# Reading a nanobody interface with a DUF2188 domain-containing protein

The starting design is a nanobody that sits against a bacterial DUF2188 domain-containing protein, mainly through its CDR1 and CDR2 loops. Every structure and outcome here is a computed prediction, and none comes from an assay.

Target sequence: MEIVEIHSRDFWFKIVEFLQQNWALINVDESHKATIYFISDTSKVFDKITYSSKDEARNALRRNGFRRFAEDKEAQKFIDPPRPPYKIGNHPNGPRSSSGKFWLS

Starting nanobody, numbered sequentially along the chain: DVQLVESGGGVVQPGGSLRLSCVASGYTFSKLRLGWYRQAPGKEREKVAHIISSRFTDYADSAKGRFTISRDESKNTVYLQMNSLRPEDTAAYYCRARIPSTGRAYWGQGTLVTVSS

Structure prediction before any mutation:
Amino acid sequence: MEIVEIHSRDFWFKIVEFLQQNWALINVDESHKATIYFISDTSKVFDKITYSSKDEARNALRRNGFRRFAEDKEAQKFIDPPRPPYKIGNHPNGPRSSSGKFWLS
Amino acid sequence: DVQLVESGGGVVQPGGSLRLSCVASGYTFSKLRLGWYRQAPGKEREKVAHIISSRFTDYADSAKGRFTISRDESKNTVYLQMNSLRPEDTAAYYCRARIPSTGRAYWGQGTLVTVSS
């Protein structure tokens, strides 16, 4: 069980089947590439996708129905982001429910 | 422990309306995952509707367009507005609350809805 170090707390979220919550955080490396980490309600990192920039990662999140949590006052009242540590794991609905299968690049 | 008390069931004619209420206590209401289920005689209990907030709701196909789930934070109450009722909606209706962090679910006692002429 491997810990994924993610320093950003600028969460993105999407409500999926059965009102489950898919969360995302963007990590930008030294070469300015941006990796989106997808995180379950139980703090499991179940997928990742890398883009050439933070802006492209944000655009991809919006294209795929994610909303920025800091901009959603209603969601802030009713749901809470997953807490660290973030560990490699599986989505509770299995790999077919991960963002990767239906993701719009 | 979460406690749930339903009310609002009764007998109505086809095409009628009822509003079910469920008062919750014993946990932070805004953080409860709330829903309504029903069980007709001789059938398994089935989902009718779930709610996180007014923007995040989920309905069974049989309820879409006729039933509306809502919540009132000031009264710690979740509602099910049932319109255009049909005889096949006859069932005991149960409020359900789930605590996301533990996965524990709690049920109310149920309220009976009978749709008949």

The target's F78, on a helix, is surrounded by the binder's S30, S53, R71 and E73. Nearby, binder K31 hydrogen-bonds to the target's K77 backbone and forms a salt bridge with D80, while binder R33 hydrogen-bonds to the F78 backbone. CDR2 also covers a hydrophobic patch on the target (F13, I15 and L19) and reaches its acidic D72 and E74.

Each round edits the parent sequence, meaning the best design so far, and is compared with it.

## CDR2 and the target's charged residues

Round 1 combines I52L and F56P, and the predicted effect is strongly negative. In the parent sequence, binder I52 rests against the target's I15 and L19, and F56 against F13 and I15. The variant cannot be placed reliably on the target, so its contacts are unknown. Proline removes an aromatic ring and constrains the backbone, while leucine moves a branch point; either could spoil the fit.

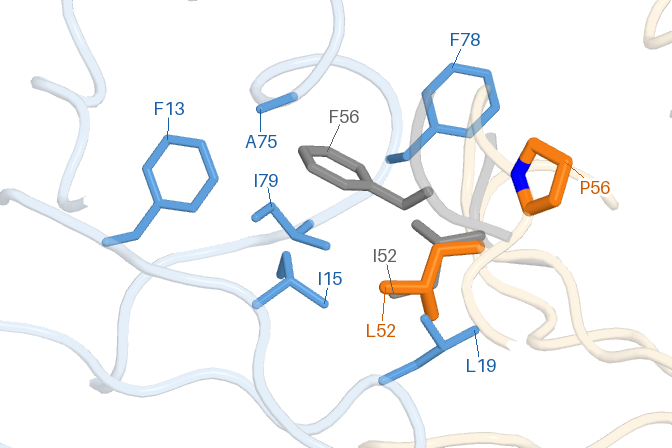
I52L and F56P laid onto the earlier design's pose near target F13, I15 and L19, with old side chains gray, new ones orange and target residues blue. In every panel, a dashed line is a polar contact in that particular model; the text goes by what most predictions agree on, which may be fewer bonds.

Round 2 tries R55K, with a negative predicted effect. Binder R55, in CDR2, forms salt bridges with the target's D72 and E74, despite lying near the like-charged R67. Lysine keeps the charge, yet the binding pose becomes uncertain. This suggests that arginine's reach and broad guanidinium group matter for engaging both acids.

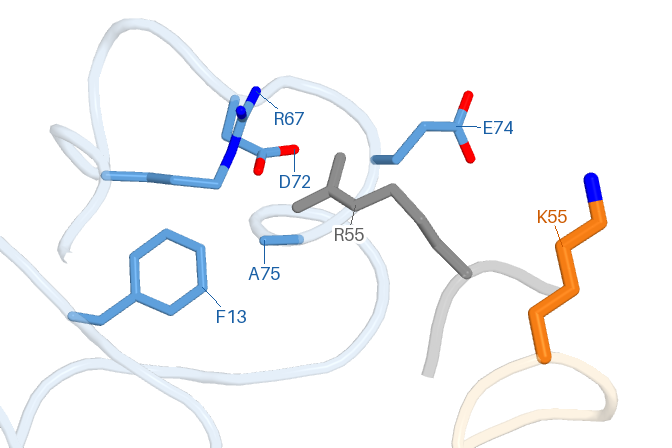
R55K beside target R67, D72 and E74.

For S53A, in round 3, the predicted effect is negative and large. The binder's serine hydrogen-bonds to target E74 and lies against F78. Alanine lacks only the hydroxyl, but no dependable pose remains, so that small polar group probably helps seat CDR2 in this design.

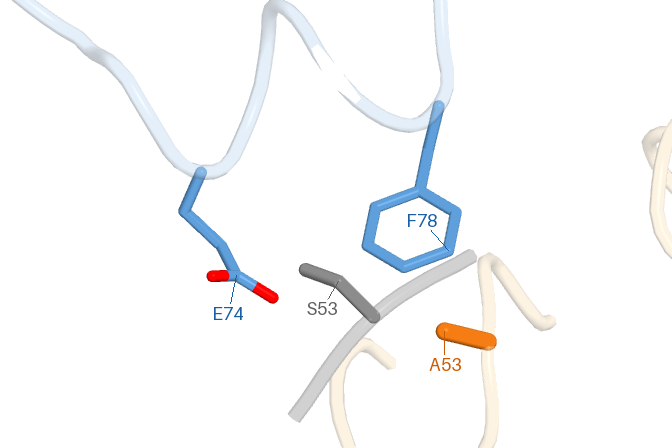
S53A with target E74 and F78.

Round 4 pairs K31R with R55I and has a strongly negative predicted effect. Arginine at binder position 31 could in principle still pair with target D80, whereas isoleucine at 55 cannot form salt bridges with D72 and E74. That loss is a plausible cause, but the variant's placement is unresolved and neither edit is tested alone.

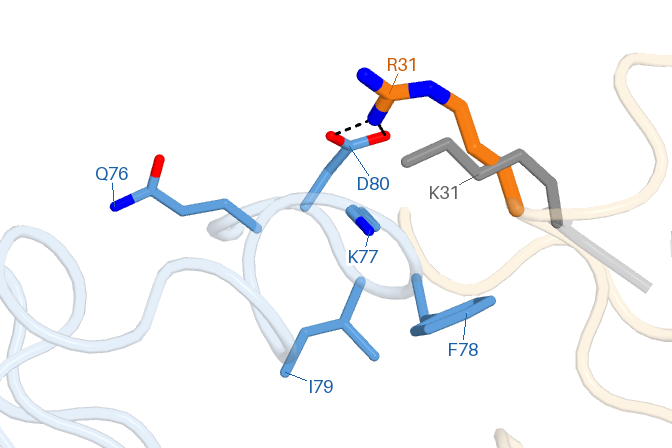
K31R near target K77, F78 and D80.

I51E and R55K come together in round 5, where the predicted effect is negative. Binder I51 only grazes target L19, so a glutamate there has no evident charged partner. The pose is again uncertain. Since R55K is unfavorable by itself, we learn little about position 51.

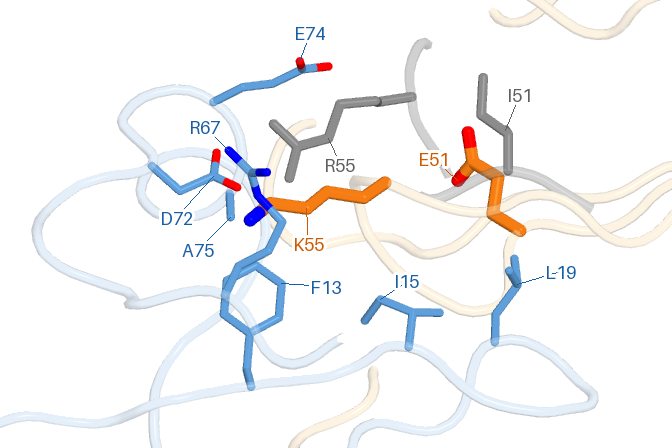
R55K and I51E laid onto the earlier design's pose, with target L19, D72 and E74.

Round 6 makes S54R, and the predicted effect is negative. Binder S54 just brushes target E74, which might seem an inviting partner for arginine, but the variant has no well-defined placement. A long cationic side chain may crowd this turn or repel the binder's neighboring R55.

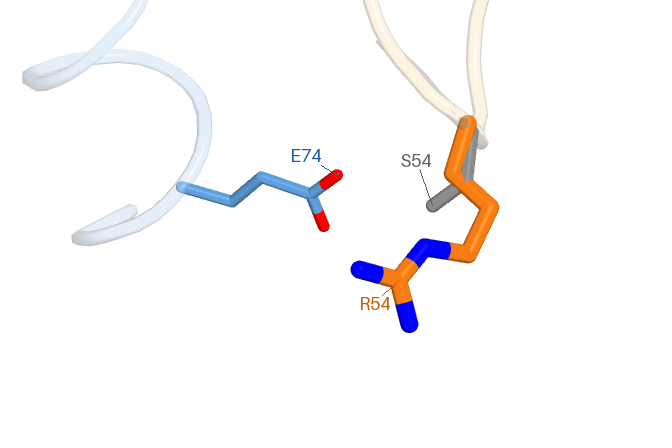
S54R next to target E74.

## The hydrophobic patch and the rim around F78

With I52Q and F56I, round 7 gives a large negative predicted effect. Glutamine brings a polar amide to the binder position facing target I15 and L19, and isoleucine offers less surface than the ring that covered F13 and I15. Both could weaken hydrophobic contact, though no trustworthy pose is available to show it.

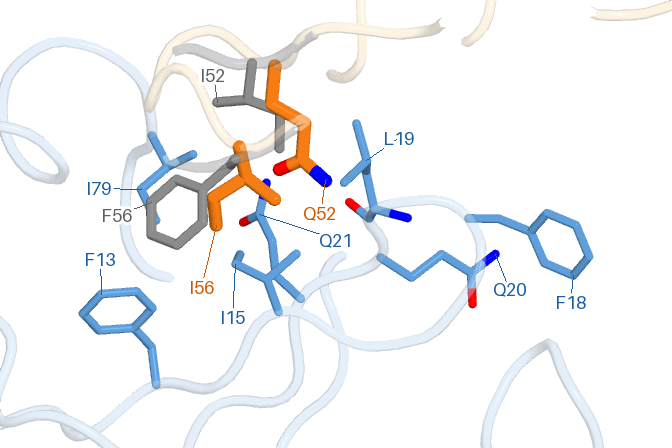
I52Q and F56I laid onto the earlier design's pose, near target F13, I15 and L19.

Round 8 tests I52Y alone, and its predicted effect is negative. The binder's contacts with target I15 and L19 give way to an uncertain placement. The space probably suits compact, branched isoleucine better than a long ring with a polar tip.

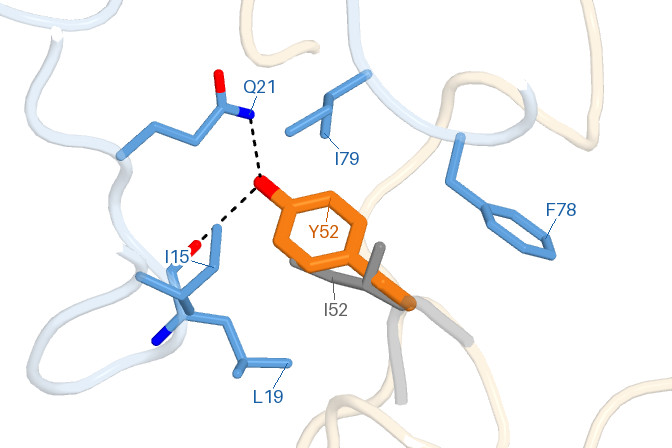
I52Y among target I15, L19 and I79.

In round 9, S30W and D58I together have a strongly negative predicted effect. Binder S30 lies against target F78, and D58 against L19. More hydrophobic side chains look reasonable for both partners, yet the variant does not settle convincingly on the target. Tryptophan may be too bulky, but the old contacts do not reveal which edit is responsible.

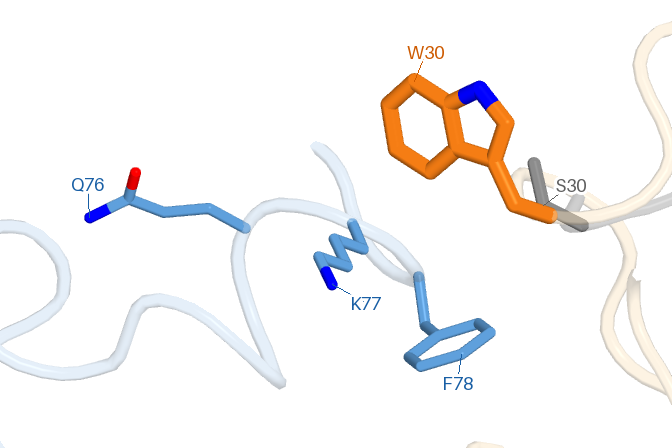
S30W near target K77 and F78.

The edits in round 10 are S54Y and F56Y, and the predicted effect is sharply negative. One puts a large ring where the binder hardly reaches target E74; the other adds a hydroxyl to the ring against F13 and I15. With the pose unresolved, crowding and a buried polar group both remain possible explanations.

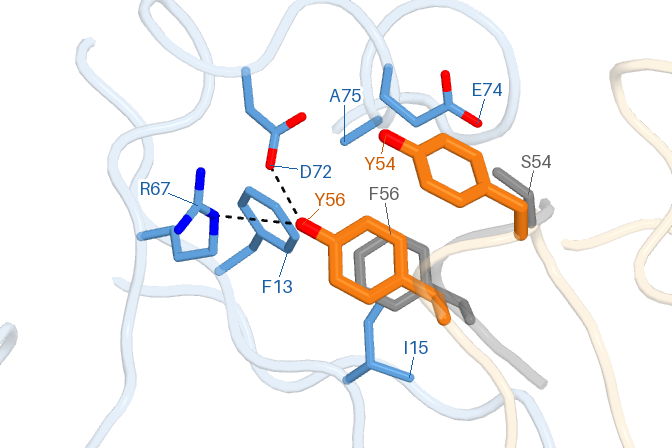
F56Y and S54Y with target F13, I15 and E74.

Round 11 combines S30M and R55I, for a large negative predicted effect. Methionine lengthens the binder side chain beside target F78, and isoleucine removes the charge that paired with D72 and E74. No reliable placement emerges. R55I is shared with round 4, which casts suspicion on it without isolating it.

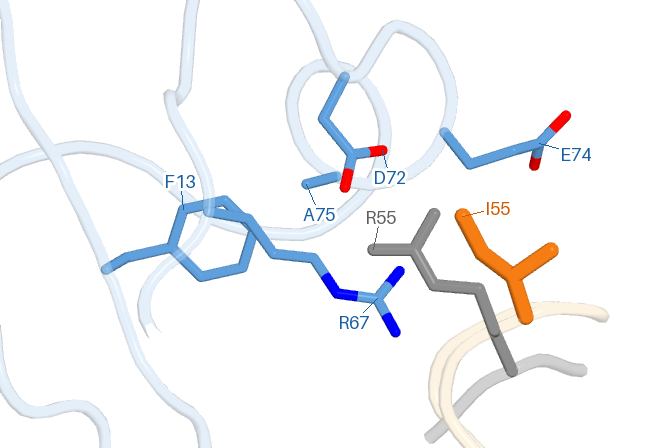
R55I facing target R67, D72 and E74.

Round 12 makes S30P, and the predicted effect is positive. Proline touches target K77 and F78 only lightly, but the contacts around it shift. Binder K31 now lies against F78, and in CDR3, R98 gains a salt bridge with target D41 while P100 settles against the same residue. Proline may stiffen CDR1 in a shape that reseats the nanobody.

The hydrogen bonds from binder K31 to the target's K77 backbone and from binder S53 to target E74 are lost, so the latter bond alone may not explain round 3. S30P enters the parent sequence.

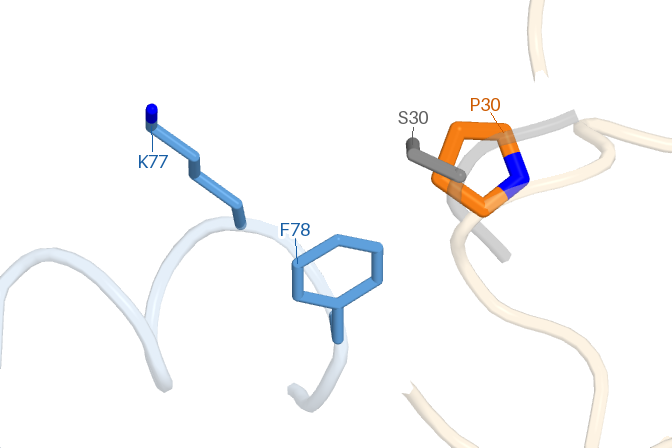
S30P beside target K77 and F78.

## The surface around I15, F18 and L19

Round 13 adds I52L and F56Y to this parent sequence, with a strongly negative predicted effect. Before the edits, binder I52 contacts target L19 and I79, and F56 contacts I15; afterwards, the pose is uncertain. Both edits look conservative, so the patch may be sensitive to exact shape or to an added hydroxyl.

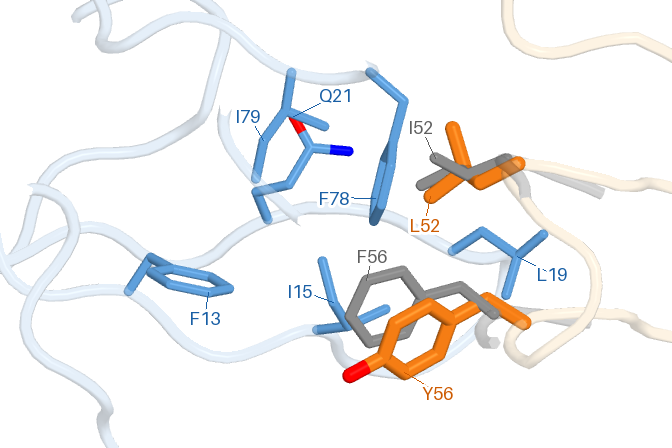
I52L and F56Y with target I15, L19 and I79.

For I52S and F56E, in round 14, the predicted effect is also negative and large. A small polar group and an acid replace the binder side chains covering target L19, I79 and I15, and no credible placement remains. Losing hydrophobic cover is the likely reason, though the edits cannot be separated.

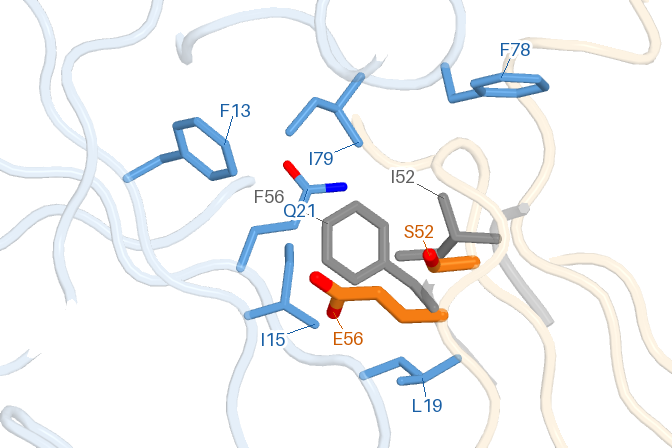
I52S and F56E laid onto the earlier design's pose, near target I15, L19 and I79.

Round 15 joins R33Q with F56W, and the predicted effect is positive. Binder R33, which in the parent sequence hydrogen-bonds to the target's F18 backbone, becomes a glutamine in light contact with L19, Q21 and D41. At binder position 56, tryptophan keeps the contact with target I15 and extends to F13 and A75. The hydrogen bonds lost in round 12 return.

The larger ring plausibly covers the patch better, but the shorter, neutral glutamine could also ease the fit. Both edits are carried forward.

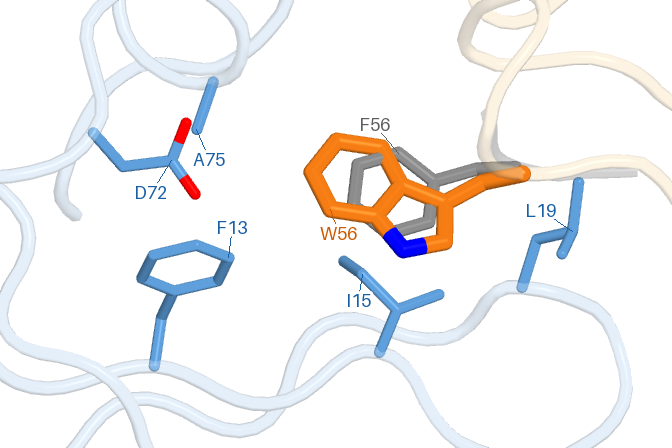
F56W with target F13, I15 and A75.

In round 16, S54P and R98A yield a positive predicted effect. Binder position 54 moves from skimming target E74 to resting against F78. Alanine at binder position 98 gives up the salt bridge with target D41 and nestles against F18 and L19. Binder Q33 also closes on F18 and L19 and hydrogen-bonds to Q21, while binder H50 and I52 lose contact with L19, and W56 with F13.

Proline may steady the CDR2 turn, and alanine may let the target's loop approach more closely. The gain belongs to the pair, and both edits are kept.

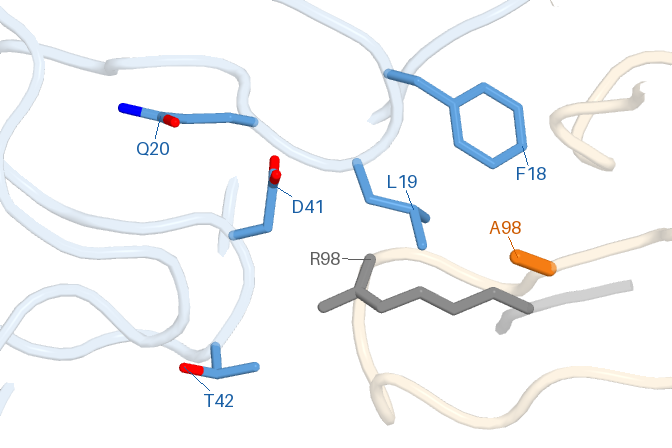
R98A near target F18, L19 and D41.

## The whole interface

The best design overall carries S30P, R33Q, S54P, F56W and R98A. Its predicted improvement over the start is large, and its modelled interface is well defined.

Final nanobody: DVQLVESGGGVVQPGGSLRLSCVASGYTFPKLQLGWYRQAPGKEREKVAHIISPRWTDYADSAKGRFTISRDESKNTVYLQMNSLRPEDTAAYYCRAAIPSTGRAYWGQGTLVTVSS

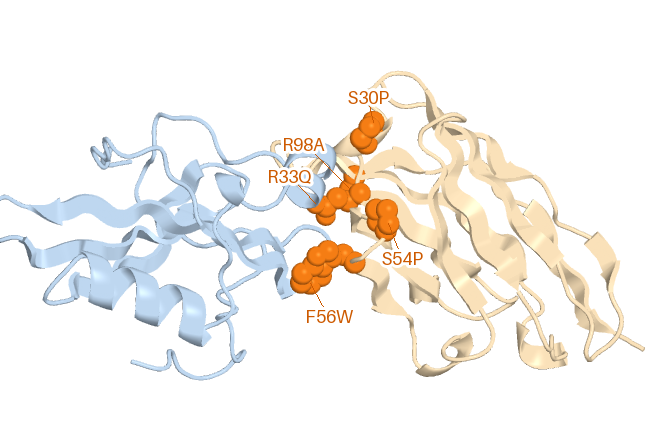
The final complex, with the target pale blue, the binder pale orange and the side chains that differ from the start as orange spheres.

Around the target's F78, the predictions favor compact binder residues: proline at 30, serine at 53 and proline at 54, flanked by framework R71 and E73. Along the acidic edge, they favor arginine at binder position 55 for target D72 and E74, with the S53 hydroxyl also reaching E74. Binder K31 pairs with target D80 and hydrogen-bonds to the nearby backbone.

On the target's I15, F18 and L19, the predictions favor close, largely nonpolar contact from binder I52, W56 and A98, supported by H50, R96 and P100, with Q33 supplying a hydrogen bond to target Q21. Among the retained edits, only S30P is tested alone, so the others are supported only as pairs.

The clearest things to avoid, by these predictions, are removing the hydroxyl at binder position 53, swapping arginine for lysine at 55, and introducing tyrosine at 52 or arginine at 54. Paired edits also caution against bulk at 30, a neutral residue at 55, and smaller or more polar side chains at 52 and 56.